Engineer: The target is a DUF4183 domain-containing protein from Bacillaceae.

Target sequence: MNNNFCYCPPVPPTPPPPSNVLKAETSQYTAISDGVKTVYTNQDKVPEYSTSDILNPNDVSYINLFINGILQPATIYNVQPGSLQLLVDQSDIPRNGVPIILQFIKILSN

Starting minibinder: MSIIEVIRIMTSFVDEFRDRLEERGSDKILEVLAVGQELNRLAQEALRNGISEDDFRRRAQEIVDRYLS

Analyst: Every structure here, and every verdict on whether binding rises, falls or holds, is computed rather than measured.

Engineer: What does Leu33Phe do in the binder's second helix?

Analyst: It comes out behind in the prediction. Leucine rests against the target's Ile101, and phenylalanine also reaches Phe66 and Gly69. The added contact brings no benefit, perhaps because a rigid ring fits awkwardly here.

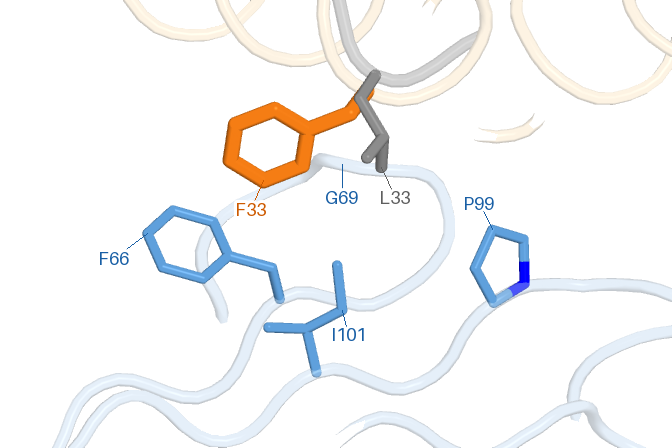
Leu33Phe near Phe66, Gly69 and Ile101, with the old side chain gray, the new one orange and target residues blue. Each close-up shows one of several predicted models, with close polar atoms joined by dashes; a bond that most other predictions lack is treated as absent in the text.

Engineer: How about Arg18Gly/Ile29Val, one replacement in each helix?

Analyst: That is expected to hurt badly, and no reliable complex emerges. Arg18 normally hydrogen-bonds to the backbone of the target's Asn96 and lies against Val98, while Ile29 meets its Tyr49 and Pro99. Both replacements remove side-chain atoms, and glycine can loosen a helix, so either could be responsible.

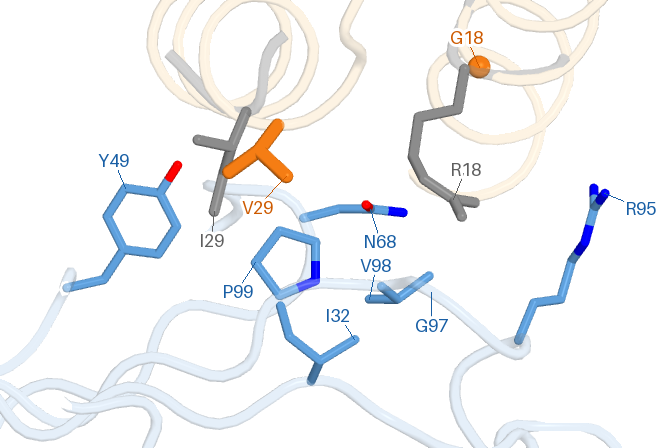
Arg18Gly/Ile29Val with target residues including Tyr49, Val98 and Pro99.

Engineer: And Ile29Leu?

Analyst: It comes out level in the prediction. Leucine keeps the contacts with the target's Tyr49 and Pro99, suggesting that this patch accepts either branching pattern in a hydrophobic side chain of that size.

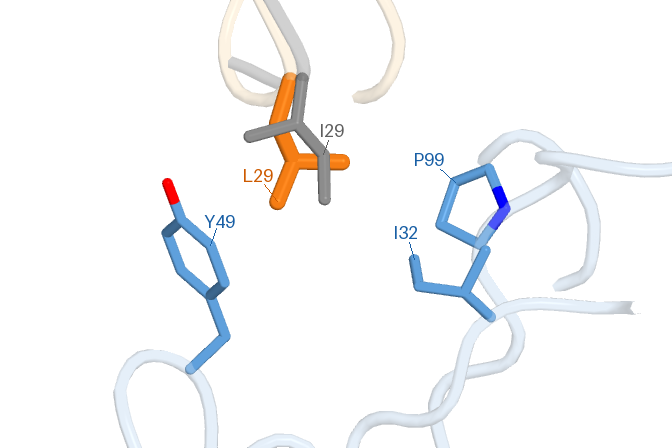
Ile29Leu beside the target's Ile32, Tyr49 and Pro99.

Engineer: What happens with Arg8Ile/Asn40Val?

Analyst: The mutant falls far behind, with no dependable modelled placement. In the running best, Arg8 forms a salt bridge with the target's Asp92, and Asn40 hydrogen-bonds to the backbone of its Gly69 and Leu71. Hydrocarbon side chains can do neither job, though the pair doesn't reveal which loss matters more.

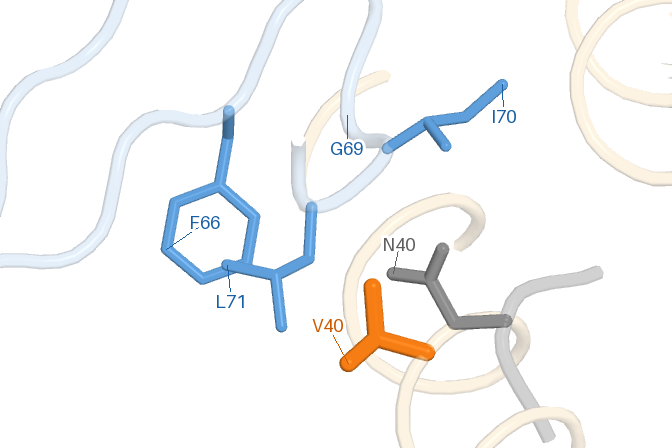
Asn40Val beside the target's Gly69, Ile70 and Leu71.

Engineer: What about Val32Leu in the second helix?

Analyst: It is expected to hurt severely. Valine sits against the target's Pro99, but with leucine the binding arrangement becomes uncertain. There may be too little room for a longer side chain.

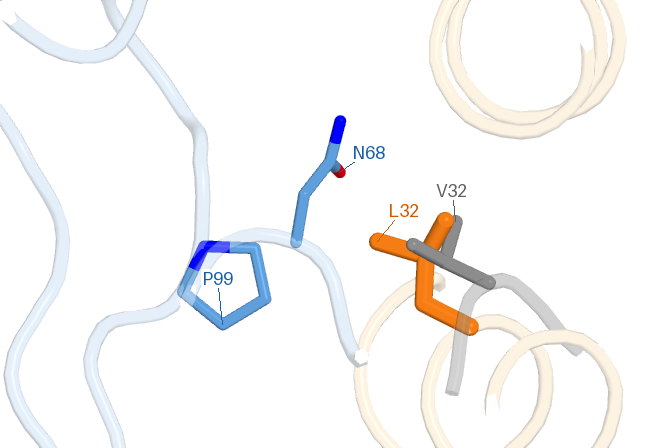
Val32Leu near the target's Asn68 and Pro99.

Engineer: How does Ile4Met/Ile29Phe fare?

Analyst: It comes out ahead in the prediction and becomes the running best. Phe29 keeps the target's Tyr49 and Pro99 and adds its Ile32, plausibly because a broad ring covers more of that hydrophobic patch. Met4, in the first helix, grazes the target's Pro73 as isoleucine does, and also brushes Ile76. The credit can't be divided between them.

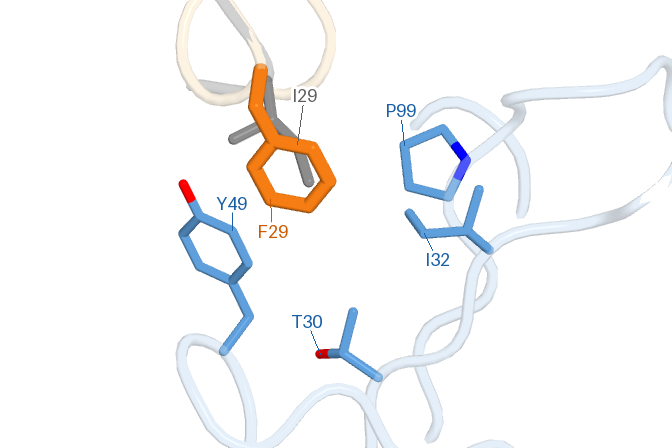
Ile29Phe among the target's Thr30, Ile32, Tyr49 and Pro99.

Engineer: On that background, what does Ile7Val/Val32Leu do?

Analyst: It lands far behind, without a trustworthy predicted complex. Ile7, in the first helix, lies against the target's Ile70 and Pro73, and valine has less reach. But Val32Leu is already damaging alone, so this says little about position 7.

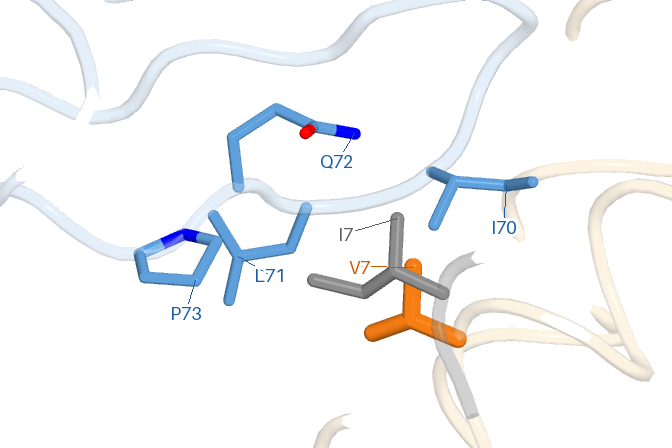
Ile7Val near the target's Ile70 and Pro73.

Engineer: And Ile7Gln/Leu33Phe?

Analyst: This is expected to hurt greatly, and the binder finds no convincing position. Glutamine puts a polar amide where Ile7 meets the target's nonpolar Ile70 and Pro73, while a ring replaces the leucine against its Pro99 and Ile101. Leu33Phe alone costs less on the starting design, hinting that Gln7 adds to the damage.

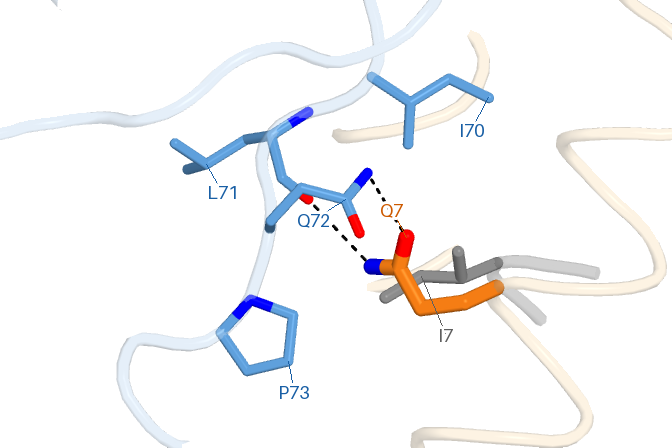
Ile7Gln alongside the target's loop from Ile70 to Pro73.

Engineer: What about Arg18His in the first helix?

Analyst: It comes out far behind in the prediction, with the docking left unresolved. Although close to the target's like-charged Arg95, Arg18 hydrogen-bonds to the backbone of Asn96 and Gly97 and rests on Val98. Histidine is probably too short to reproduce those bonds.

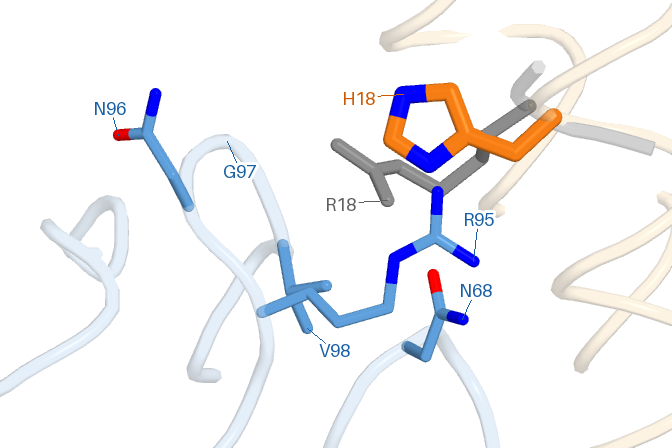
Arg18His near the target's Arg95, Asn96, Gly97 and Val98.

Engineer: What follows from Asp15Ser/Phe29Val?

Analyst: The pair is expected to hurt heavily and yields no reliable structure of the complex. Asp15, in the first helix, hydrogen-bonds to the target's Asn68 and forms a salt bridge with Arg95. Serine is shorter and uncharged, and valine offers much less surface than Phe29. Their effects can't be separated.

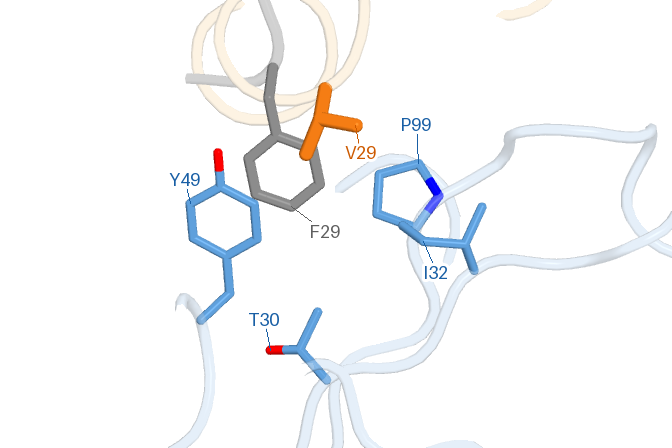
Phe29Val beside the target's Ile32, Tyr49 and Pro99.

Engineer: And Asp15Asn/Leu47Phe?

Analyst: The prediction is essentially unchanged. Asn15 loses the salt bridge but still hydrogen-bonds to the target's Asn68 and leans on Arg95, so the charge seems dispensable in this mutant. Position 47, in the second helix, has no lasting target contact with either residue.

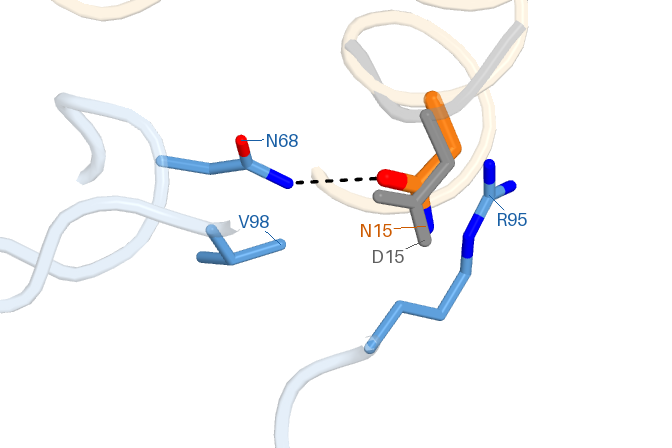
Asp15Asn near the target's Asn68 and Arg95.

Engineer: What does Thr11Asp do in the first helix?

Analyst: It is expected neither to help nor to hurt. Threonine only skims the target's Asn68 and Ile70, whereas aspartate hydrogen-bonds to Asn68. The binder's Leu33 also loses contact with the target's Pro99. That loss, or the cost of stripping water from a charged group, may offset the new bond.

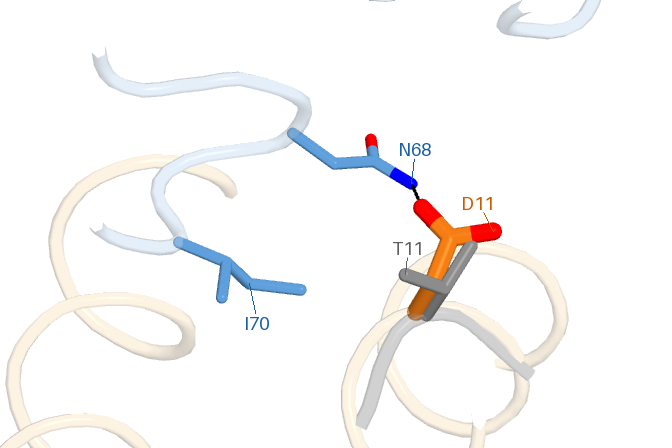
Thr11Asp beside the target's Asn68 and Ile70.

Engineer: How does Arg18Met fare?

Analyst: It comes out a long way behind in the prediction. Methionine touches the target's Gly97 but loses the backbone hydrogen bonds and the Val98 contact, and the binder's Val14 parts from the target's Ile70. Together with histidine, this suggests that the position needs both length and a hydrogen-bond donor.

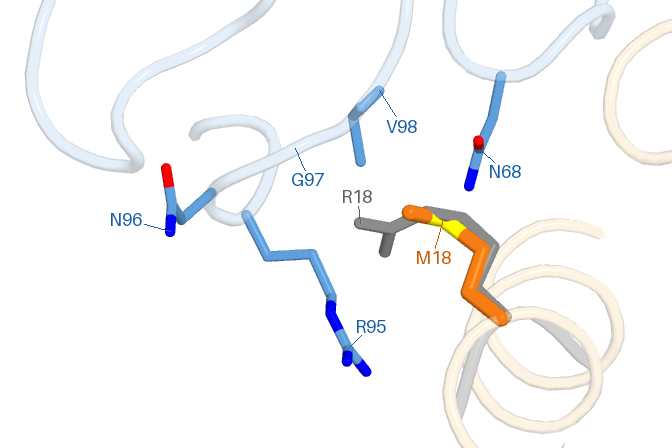
Arg18Met near the target's Asn96, Gly97 and Val98.

Engineer: And its neighbor, Asp19Gly?

Analyst: That is expected to hurt. The salt bridge to the target's Arg95 disappears, and glycine makes no stable contact in its place. The binder's Arg18 is no longer close to Arg95, but any relief from repulsion seems insufficient. Glycine may also weaken the helix.

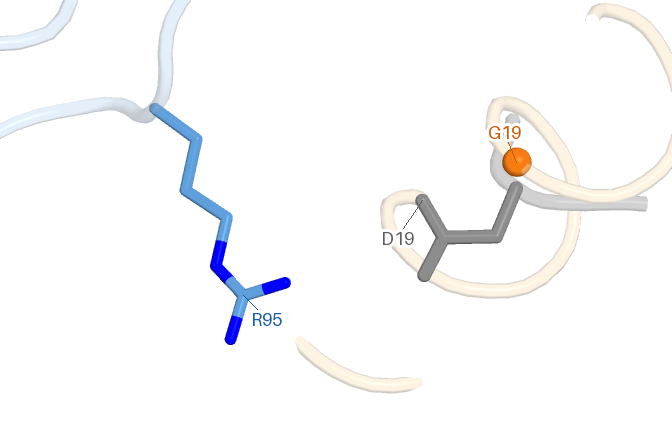
Asp19Gly and the target's Arg95.

Engineer: What about Ala34Gly in the second helix?

Analyst: It comes out about even in the prediction. Neither residue keeps in touch with the target, and the helix apparently tolerates glycine at this spot.

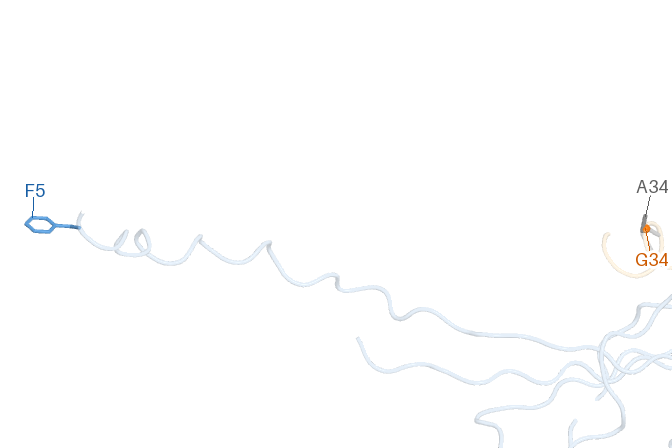
Ala34Gly shown with the target's Phe5.

Engineer: What does Val32Leu do alone on the current running best?

Analyst: Again it is expected to hurt badly. Leucine still meets the target's Pro99, but the binder's Leu33 loses that proline and its Ile7 loses the target's Ile70. Binder Asn40 gains contact with target Leu71. These scattered changes suggest that the longer side chain shifts how the whole binder sits.

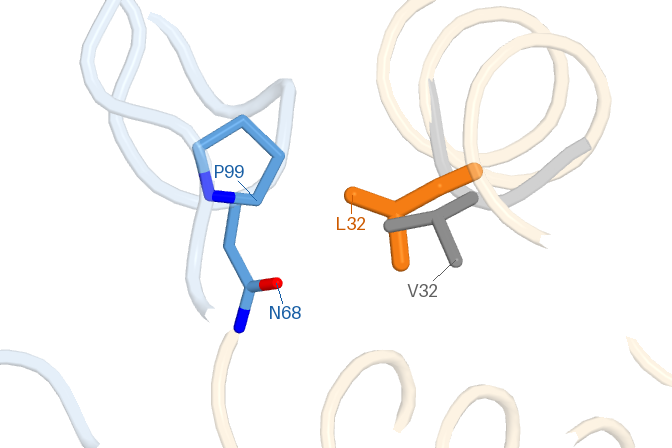
Val32Leu with the target's Asn68 and Pro99.

Engineer: And Leu33Gln?

Analyst: It comes out ahead in the prediction and takes over as the running best. Where leucine presses on the target's Pro99 and Ile101, glutamine only grazes them and Gly69. The binder's Asn40 gains contact with the target's Leu71, while its Ile7 loses Ile70. The contacts don't clearly explain the gain, though a flexible polar residue may suit this spot better than leucine or phenylalanine.

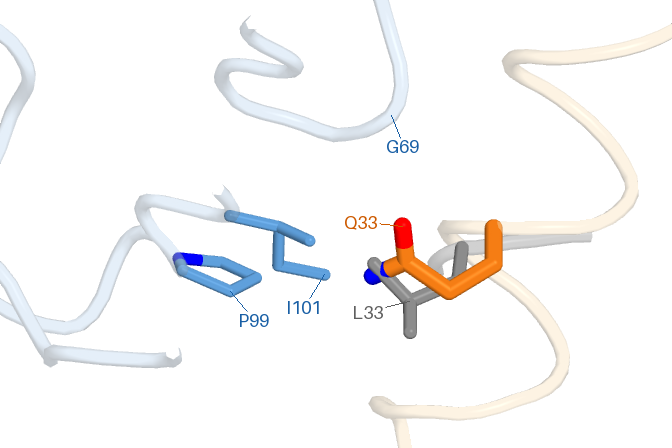
Leu33Gln near the target's Gly69, Pro99 and Ile101.

Engineer: From there, what about Asp15Asn/Ala43Gly?

Analyst: The pair is expected to hurt a great deal. Asn15 again keeps the target's Asn68 and Arg95 contacts without the salt bridge, and position 43 has no persistent target contact before or after. Glycine might destabilize the second helix, or the charge might matter more on this background. The contacts don't settle it.

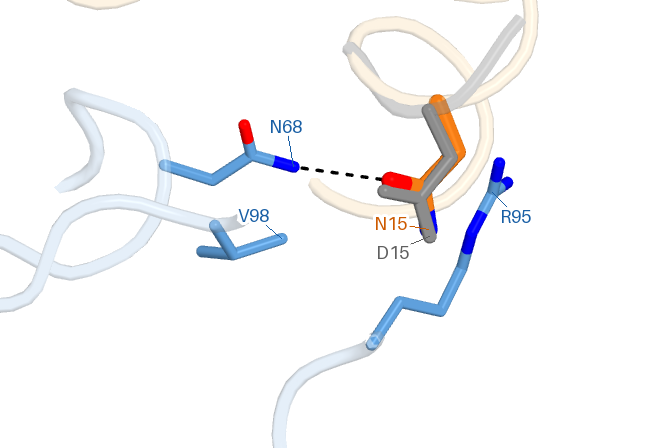
Asp15Asn beside the target's Asn68, Arg95 and Val98.

Engineer: And Val14Ala/Asp15Asn?

Analyst: That mutant finishes far behind in the prediction. Val14, in the first helix, touches the target's Asn68 and Ile70, but alanine reaches only Asn68. Asn15 keeps its hydrogen bond and gives up the salt bridge. Lost hydrophobic cover on Ile70 is a plausible cause, though it isn't isolated.

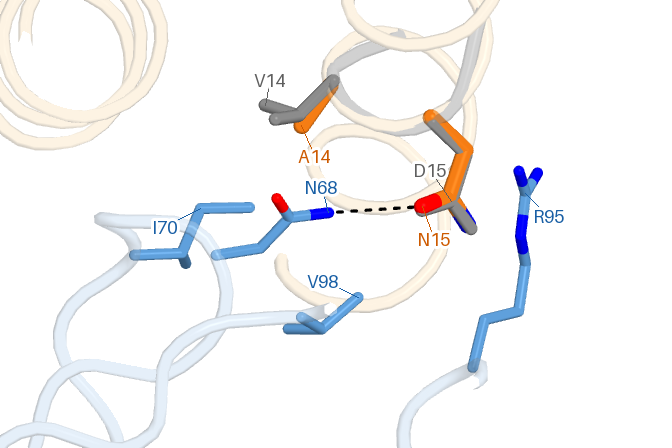
Val14Ala/Asp15Asn near the target's Asn68, Ile70 and Arg95.

Engineer: Which design is best overall?

Analyst: The one carrying Ile4Met/Ile29Phe/Leu33Gln, which comes out ahead of the start and has a confidently predicted interface.

Final sequence: MSIMEVIRIMTSFVDEFRDRLEERGSDKFLEVQAVGQELNRLAQEALRNGISEDDFRRRAQEIVDRYLS

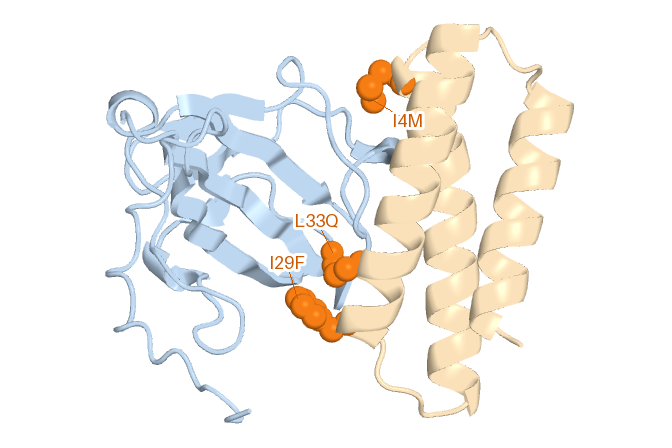
The final complex, with the target pale blue, the binder pale orange and the side chains that differ from the start as orange spheres.

Engineer: So what does this target want from a binder?

Analyst: The predictions favor hydrophobic cover combined with well-placed polar groups. In the final model, the binder's Ile3 and Ile7 lie on the target's Pro73, and its Met10 and Val14 on Ile70. Binder Phe29 covers the target's Thr30, Tyr49 and Pro99, although its advantage appears only alongside Met4. Binder position 32, now against the target's Asn68, does best kept as compact valine, while position 33 favors glutamine.

Among the binder's polar residues, the clearest preference is for Arg18, whose long side chain donates a hydrogen bond to the backbone of the target's Gly97. Asp19 is worth keeping opposite the target's Arg95, and Asp15 is the safer choice for bridging its Asn68 and Arg95. Binder Arg8 pairs with the target's Asp92, and binder Asn40 bonds to its Gly69 and Leu71 backbone, though those two are only tested together.

In the binder, the predictions argue against leucine at 32, phenylalanine at 33, histidine or methionine at 18, and glycine at 19. More tentatively, since the evidence comes from paired replacements, they disfavor shrinking 14 or 29, making 7 polar, placing glycine at 43, and turning 8 and 40 hydrophobic.